# Substitutions in a minibinder against a glyoxalase-like protein

The target is a glyoxalase-like domain-containing protein from Erysipelotrichales, and the sequence used here may represent a single domain of it. The binder is a helical miniprotein of 81 residues.

Target sequence: MKYCGSLYVALNKEETVKFYNEILGLRVTQDFGTNFTMTGGFAFQTLESWAGFIDMDSKDIKLGACNGELYFETDDLDAVIKELNKHKKIEYVHKKKVHDWGQVGLRIYDPNHNIIEISESMTCMCKRMHTSGMSAEEIAQRTGLSVKMTERFLKK

Starting binder: GAEELLKEIIRVSNEIQDVLEELGKLHELPKVLAFVQEAKKIVKEGGNEEALRRILQILKDALEKLKAEREEMRRKEKKNN

Backbone model:
Amino acid sequence: MKYCGSLYVALNKEETVKFYNEILGLRVTQDFGTNFTMTGGFAFQTLESWAGFIDMDSKDIKLGACNGELYFETDDLDAVIKELNKHKKIEYVHKKKVHDWGQVGLRIYDPNHNIIEISESMTCMCKRMHTSGMSAEEIAQRTGLSVKMTERFLKK
Amino acid sequence: GAEELLKEIIRVSNEIQDVLEELGKLHELPKVLAFVQEAKKIVKEGGNEEALRRILQILKDALEKLKAEREEMRRKEKKNN
Repeated sequence: MKYCGSLYVALNKEETVKFYNEILGLRVTQDFGTNFTMTGGFAFQTLESWAGFIDMDSKDIKLGACNGELYFETDDLDAVIKELNKHKKIEYVHKKKVHDWGQVGLRIYDPNHNIIEISESMTCMCKRMHTSGMSAEEIAQRTGLSVKMTERFLKK
Repeated sequence: GAEELLKEIIRVSNEIQDVLEELGKLHELPKVLAFVQEAKKIVKEGGNEEALRRILQILKDALEKLKAEREEMRRKEKKNN
């Protein structure tokens, strides 16, 4: 068995491509009209094409069930937030929230109502905590990272 | 006791972190860190040893599988070199 990616429904191809390009910096890597793949290997099928593939009426295809997410990491969460603030149409699941291990992240909906998580990379988290005055040992204790791993992230 | 179980959970977690780095799977770190935080919370809330032993076993099983994956990766790299 070979994993070859994941597929989601797109209500509007141009709007979907624009969202992932402007918000996440991703591009279309393969384009077959009603099926297109984004950077990282996840793909979209347009609604009517998808309905035909699975033998359903398009009206019966349910989007927005909050039953999954696409997870992304950034080395600069503040820059992402500044970009998001330029787009008044962005709908948040939640704004900045701190995970139990100290990583900061947020969740938004894409145009197809899929949940998108954008969170600090481990490098971003460690550097933020260090800049706030925490030693590598204090960061490791807070996050659960080993001191060795913390030091490696701080040097990136 | 509960403190000794937490120490062992942290030790196993640190080893998992090293193996994840070698496998290029650092994006999986939040999953491991979540267990470490849960274990710390359990100790703080009364030290339920059965719950800590379950976490420890989950992490030990995961580490064993990750080590096997690392050995498979090393074998494939030797064949390709």

The site includes a largely helical stretch of the target, from Q141 to F153, and the loop carrying D100 and W101. In the starting design, binder helix 1 lies along target residues G144 to R152, while helix 2 runs from F153 past W101 to Q141.

All structures and binding changes come from a computational model that assesses predicted interfaces, and none is measured. Each round is built on and compared with the best design so far, called the parent.

## 1. L33A/Q37K

With L33A/Q37K included, the binder is predicted to fall far below the parent. Binder L33 normally rests against target W101, G144 and L145, while Q37 hydrogen-bonds to the target backbone at R142 and T143. Alanine removes most of a hydrophobic side chain, and lysine replaces a neutral amide with a charge. The variant has no reliable bound structure, and the two effects cannot be separated.

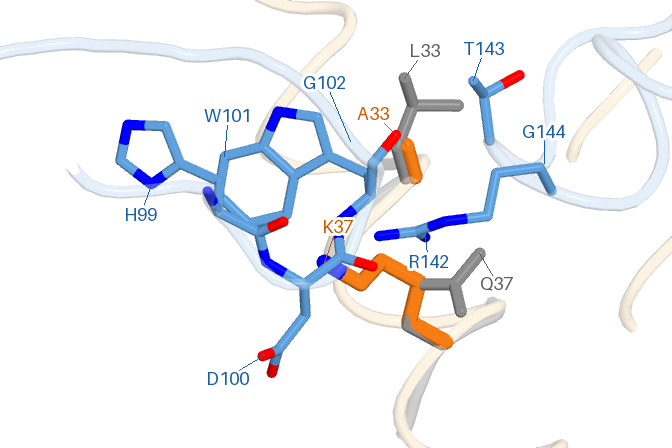
L33A/Q37K laid onto the parent's pose, with old side chains in gray, new ones in orange, and target residues including W101, R142 and G144 in blue. Only one of the repeated predictions is pictured each time, with dashes for its possible hydrogen bonds; the description keeps to bonds found in a majority of the models.

## 2. L33Y/Q37M

The L33Y/Q37M pair underperforms the parent by a wide predicted margin. Tyrosine brings a bulky, polar-tipped ring to leucine's place beside target W101 and L145, and methionine cannot reproduce the hydrogen bonds of binder Q37. Either could contribute, but the model cannot place this binder with any certainty. The starting design remains the parent.

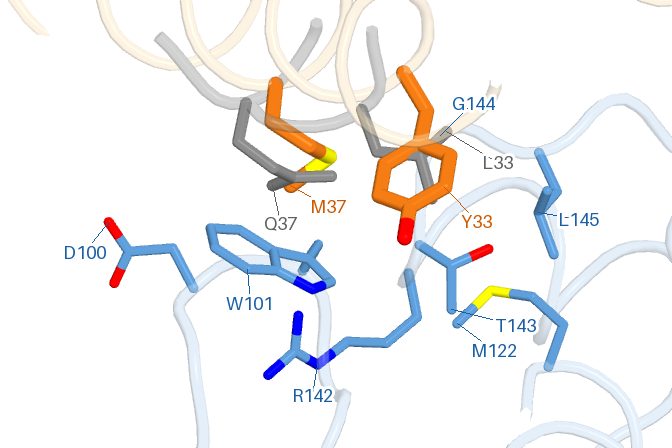
L33Y/Q37M with target D100, W101, M122 and R142 to L145.

## 3. P30R/V36L

Predicted binding by the P30R/V36L variant far surpasses that of the parent. Binder P30 touches only target W101. Arginine keeps that contact, lies against Y71, hydrogen-bonds to Q103 and forms salt bridges with E69 and E117. Its long, positively charged side chain appears to suit this acidic patch despite the like charge of target R107 nearby.

Binder L36 makes fuller contact with target G144 than valine does. The contacts point to arginine as the main contributor, although this round alone cannot establish that. Both substitutions are carried forward.

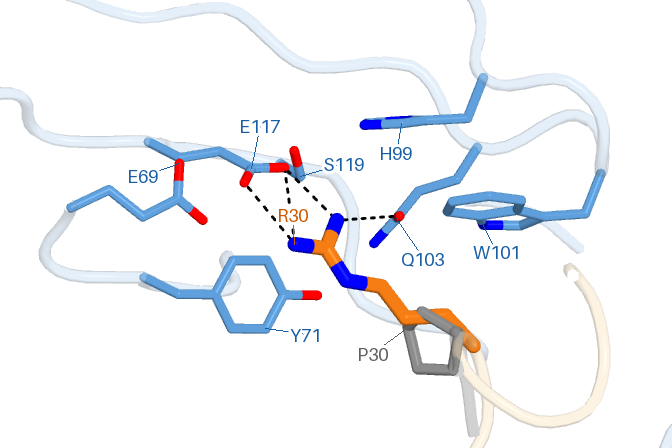
P30R among target residues including E69, Y71, W101, Q103 and E117.

## 4. L26I

The L26I variant is expected to bind the target less well than the parent. Both leucine and isoleucine contact target F153 from helix 2, so the contacts do not explain the loss. Branching closer to the backbone may fit this helical position less comfortably. L26 stays.

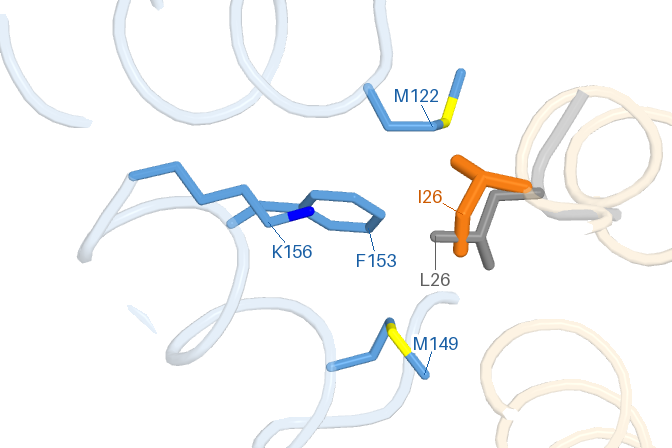
L26I beside target M122, M149, F153 and K156.

## 5. K31F

With K31F in place, the binder is predicted to track the parent closely. Neither lysine nor phenylalanine at this helix 2 position keeps a consistent contact with the target, so the ring has no evident partner. Neighboring binder R30 gains a hydrogen bond to target H99 and loses its salt bridge with E69. The substitution is not kept.

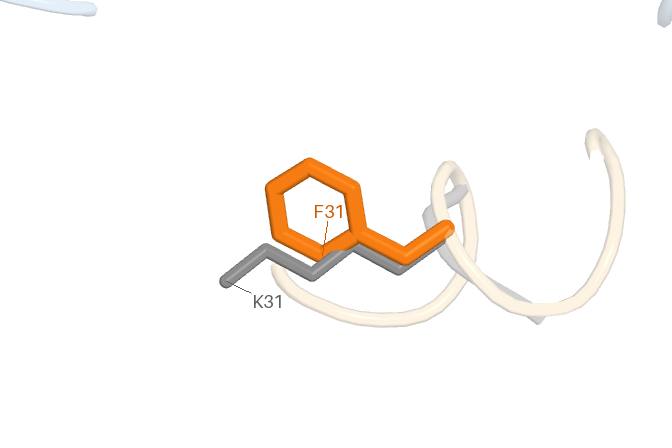
K31F on the binder, with no target residue near enough to draw.

## 6. L36V

L36V outperforms the parent in the prediction and is carried forward. Valine only grazes target G144, where leucine sits more fully against it, so the amount of contact does not account for the gain.

This reversion leaves P30R as the only difference from the starting design. The large improvement in round 3 therefore belongs to the arginine, and the accompanying leucine is a cost.

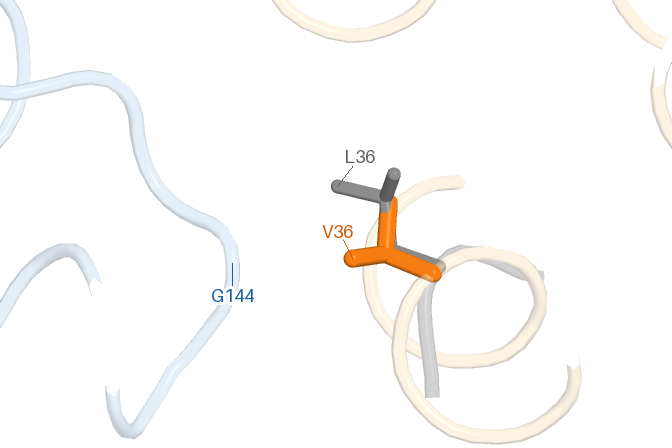
L36V opposite target G144.

## 7. Q17L/K40Q

Modelled binding by the Q17L/K40Q variant trails far behind that of the parent. On helix 1, Q17 hydrogen-bonds to the target backbone at G144 and S146. Leucine touches L145 and M149 but has no polar group to make those bonds. On helix 2, Q40 loses lysine's hydrogen bond to the backbone of target Q141.

Binder D18, L26 and Q37 also lose their respective interactions with target K148, M149 and T143, suggesting a wider loosening of the interface. Neither substitution is kept.

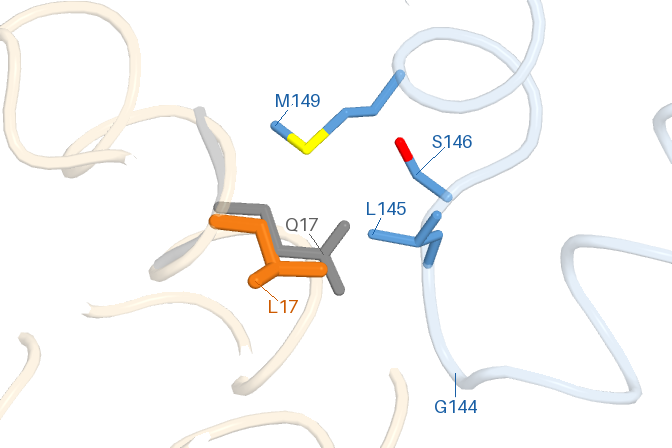
Q17L with target G144, L145, S146 and M149.

## 8. L29W

According to the model, the L29W variant binds much worse than the parent. Binder L29 sits on helix 2 against target L145 and F153. Tryptophan retains F153 and reaches M122 and M149, but gives up L145. Although these partners are all hydrophobic, the large ring may prevent the helix from seating properly. L29 stays.

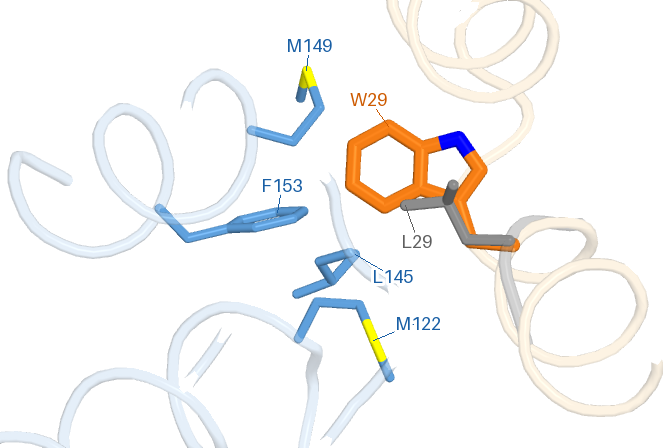
L29W among target M122, L145, M149 and F153.

## 9. N14S/R30Q

A binder carrying N14S/R30Q is expected to fall well short of the parent. The shorter serine on helix 1 keeps only a marginal contact with target S146. Binder Q30 still lies against target Y71 and W101 and hydrogen-bonds to Y71, Q103 and E117, but the salt bridges are gone. Binder L33 also picks up target M122.

Neutral hydrogen bonds may be a poor replacement for charge pairing here, though N14S could share the blame. The parent is unchanged.

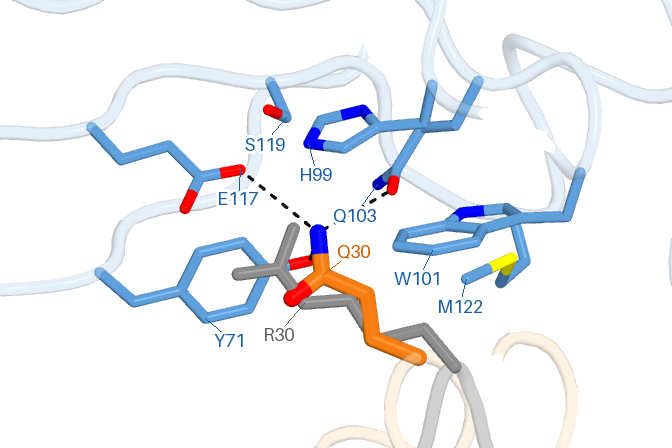
R30Q with target residues including Y71, W101, Q103 and E117.

## 10. Q17I

Q17I ranks far below the parent in predicted binding. Isoleucine contacts target M149, but glutamine's hydrogen bonds to G144 and S146 and its contact with L145 disappear. Binder L26 also loses M149.

This single substitution isolates position 17. Together with round 7, it suggests that the target's loop backbone needs a polar partner, which a hydrophobic side chain cannot supply. Q17 stays.

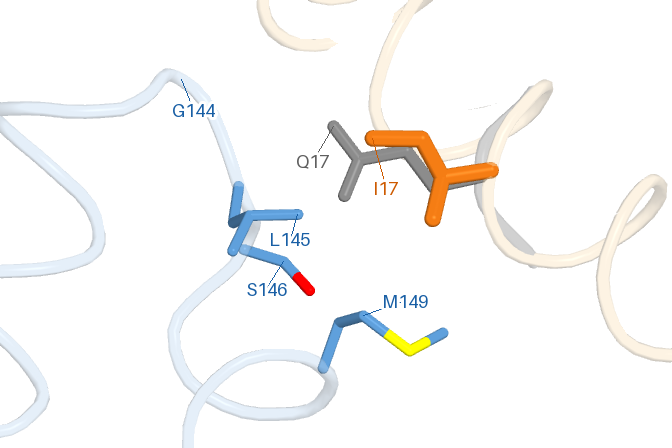
Q17I beside target G144, L145, S146 and M149.

## 11. D18Q/Q37T

Computed binding by the D18Q/Q37T variant resembles that of the parent. Neutralizing binder D18 on helix 1 removes its salt bridge with target K148. Binder T37 stays against target D100 and W101 but lacks glutamine's hydrogen bonds to R142 and T143. These polar interactions may contribute little overall, or the two substitutions may offset each other. The pair is not carried forward.

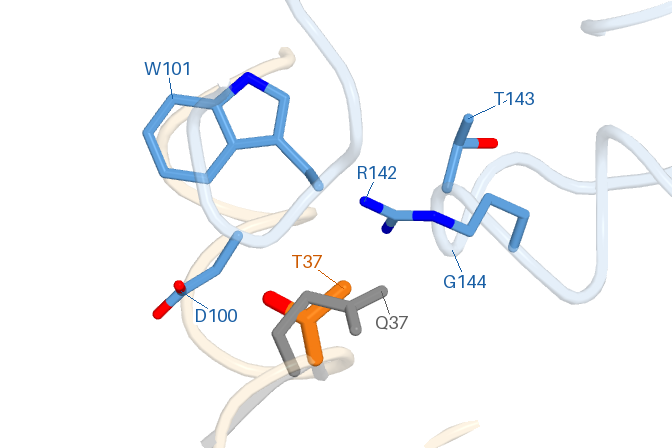
Q37T with target D100, W101 and R142 to G144.

## 12. Q37V/A68E

The Q37V/A68E variant is predicted to bind better and becomes the parent. Like threonine, binder V37 keeps the contacts with target D100 and W101 and gives up the backbone hydrogen bonds. A compact nonpolar side chain may suit the surface beside the tryptophan ring.

Position 68, on helix 3, makes no lasting target contact as either alanine or glutamate. Valine is thus the likelier cause, but no variant separates the two.

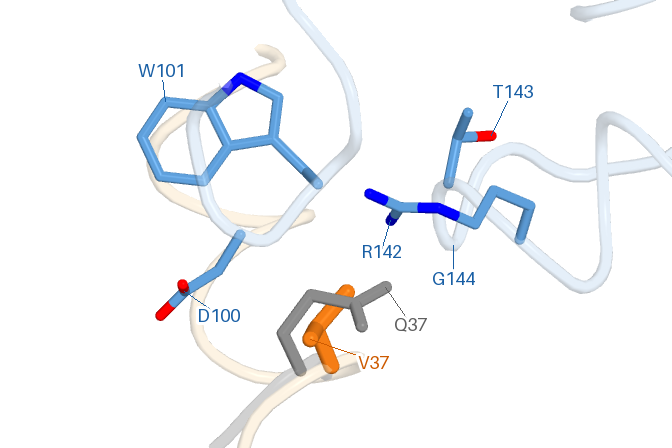
Q37V near target D100, W101 and R142 to G144.

## 13. R30Q/K40S

With R30Q/K40S included, the binder is predicted to underperform the parent severely. No dependable pose emerges, so any explanation rests on the parent's contacts. Glutamine removes the charge that pairs with target E69 and E117, and serine is probably too short to reach the backbone of Q141. The result agrees with round 9, although R30Q has a companion both times. R30 and K40 stay.

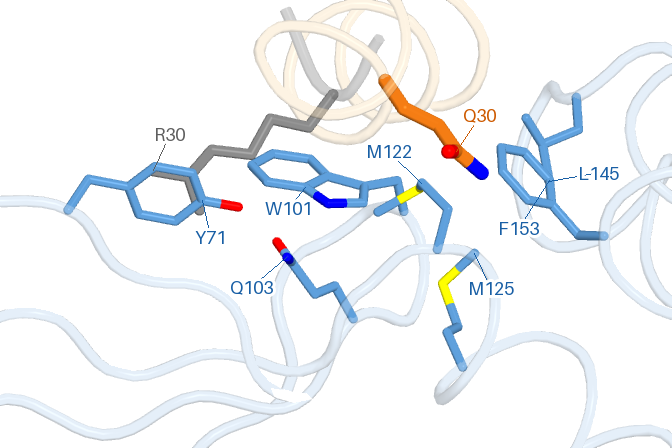
R30Q laid onto the parent's pose, near target residues including Y71, W101 and Q103.

## 14. Q17R/L33Y

The Q17R/L33Y pair stands far below the parent in the prediction and is dropped. In the parent, Q17 and L33 meet target G144 and L145 from different helices. Enlarging both may crowd this loop and disrupt its hydrogen bonds to the binder, but the modelled complex is too uncertain to show what happens.

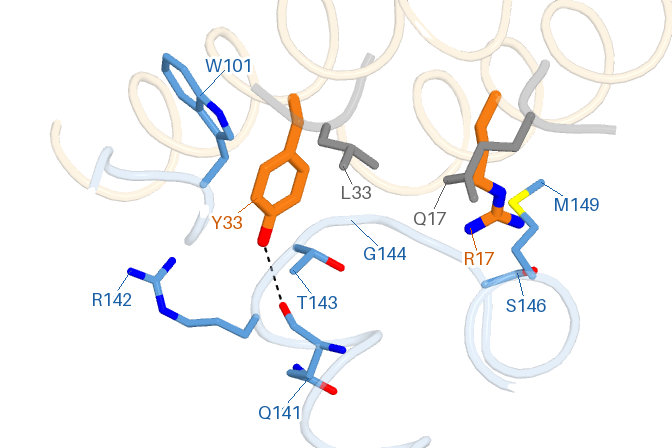
Q17R/L33Y with target residues including W101, G144, S146 and M149.

## 15. L33K/V37H

Predicted binding by the L33K/V37H variant lags far behind that of the parent. Both original side chains are nonpolar and touch target W101. Lysine would put a charge between target W101 and L145, while histidine adds a larger, polar ring one helical turn away. The model finds no convincing arrangement from which to read new contacts, and the parent is retained.

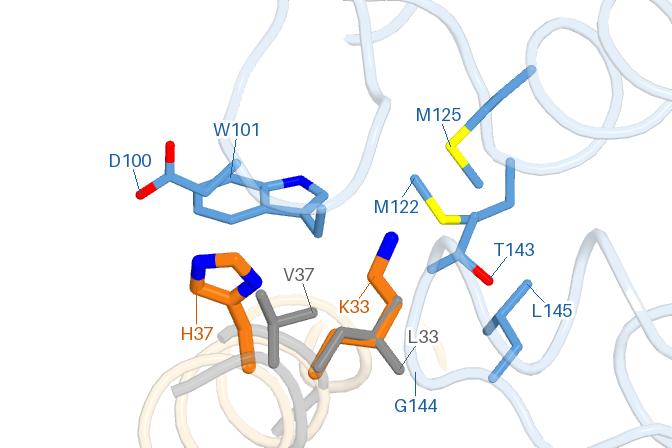
L33K/V37H among target residues including D100, W101, G144 and L145.

## 16. N14Q

The N14Q variant is expected to bind more weakly than the parent. Either amide contacts target S146 from helix 1, leaving no clear explanation in the contacts. Glutamine's extra methylene may add flexibility without adding a useful interaction. N14 stays.

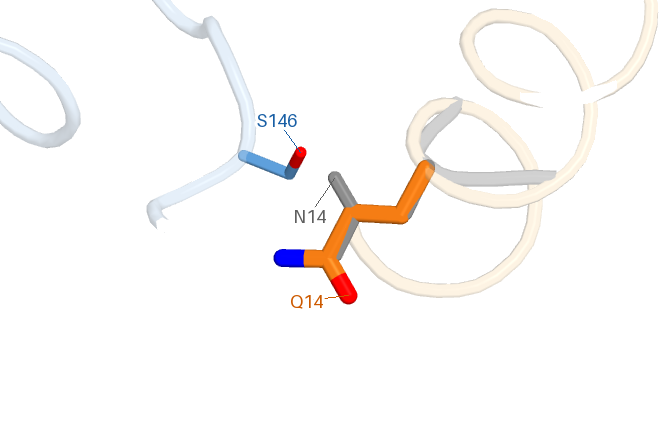
N14Q next to target S146.

## 17. L29I/K40W

As long as it carries L29I/K40W, the binder is predicted to underperform the parent. Binder position 29 exchanges its contact with target F153 for M122 and L145. W40 spreads across target Q141 to G144 but loses lysine's backbone hydrogen bond, and binder K41 gains a salt bridge with target D100.

The added contacts apparently fail to make up for what is lost, and either substitution could be responsible. Neither is kept.

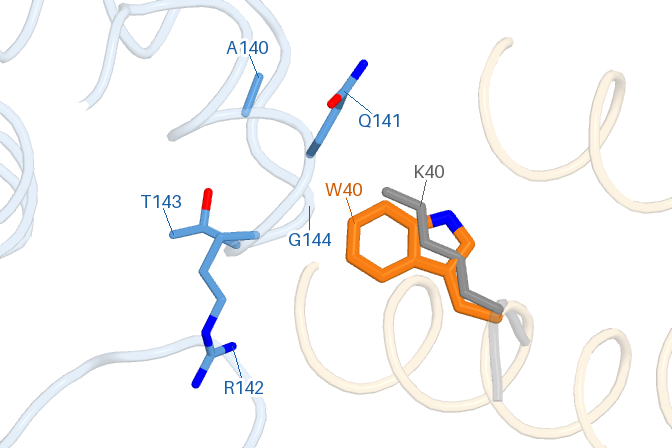
K40W alongside target A140 to G144.

## 18. A34D

A34D roughly matches the parent in computed binding. Aspartate preserves alanine's contact with target W101 from helix 2, while placing a negative charge near target D100. The expected repulsion has no clear net effect, perhaps because water screens it. The parent keeps A34.

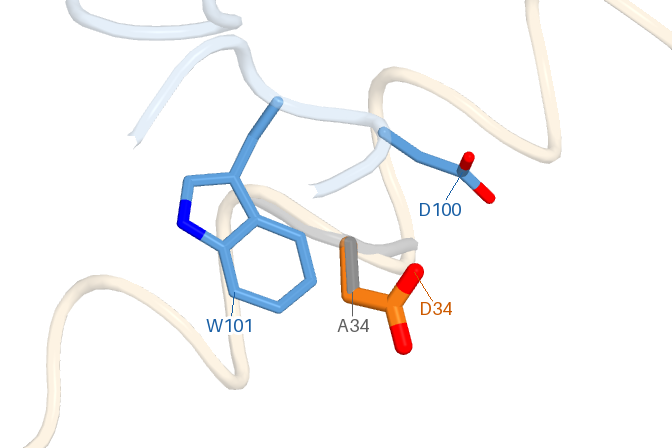
A34D beside target D100 and W101.

## 19. L33R

Modelled binding by the L33R variant falls far short of the parent's, and no trustworthy pose is found. Leucine's place against target W101, G144 and L145 probably accommodates neither the length nor the charge of arginine. Alanine, tyrosine and lysine appear here only in pairs, whereas this round shows that replacing L33 alone can cause a large predicted loss. L33 stays.

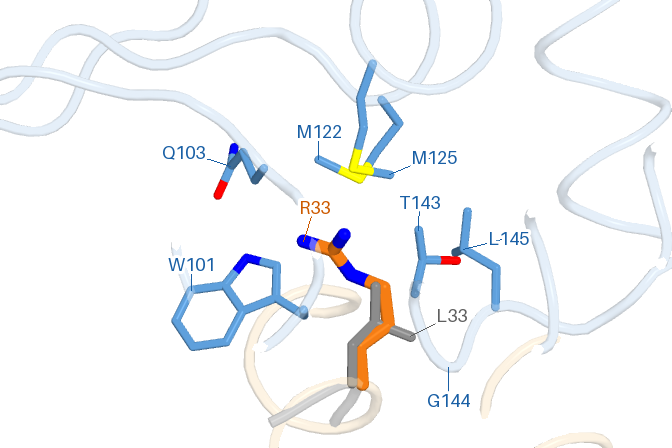
L33R among target residues including W101, M122, G144 and L145.

## The best-ranked design

The best design is the parent established in round 12. It differs from the start by P30R/Q37V/A68E and is predicted to bind far better, with an interface modelled at high confidence.

Final binder: GAEELLKEIIRVSNEIQDVLEELGKLHELRKVLAFVVEAKKIVKEGGNEEALRRILQILKDALEKLKEEREEMRRKEKKNN

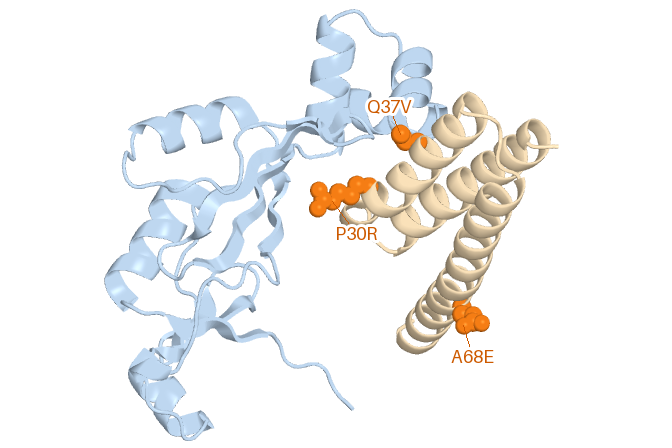
The final complex, with the target in pale blue, the binder in pale orange and the P30R/Q37V/A68E side chains as orange spheres.

## What this target wants from a binder

The predictions favor three anchors on the binder. Arginine at position 30 reaches past target W101 to the acidic pair E69 and E117. Leucine at 33 provides a medium-sized hydrophobic side chain between target W101 and L145. Glutamine at 17 supplies hydrogen bonds to the target backbone at G144 and S146.

Around these anchors, fit appears to matter more than added contact. The model prefers leucines at binder positions 26 and 29 against target F153, asparagine over glutamine at 14, and valine over leucine at 36. Valine at 37 and lysine at 40 are also favored, though the evidence for both comes only from paired substitutions. K31F and A34D are tolerated, as is D18Q together with Q37T, making positions 31, 34 and perhaps 18 reasonable places to vary.

The predictions argue against hydrophobic replacements for binder Q17, a bulky ring at 29, isoleucine at 26 and loss of the positive charge at 30. They consistently disfavor variants that replace L33 with a small, aromatic or positively charged residue.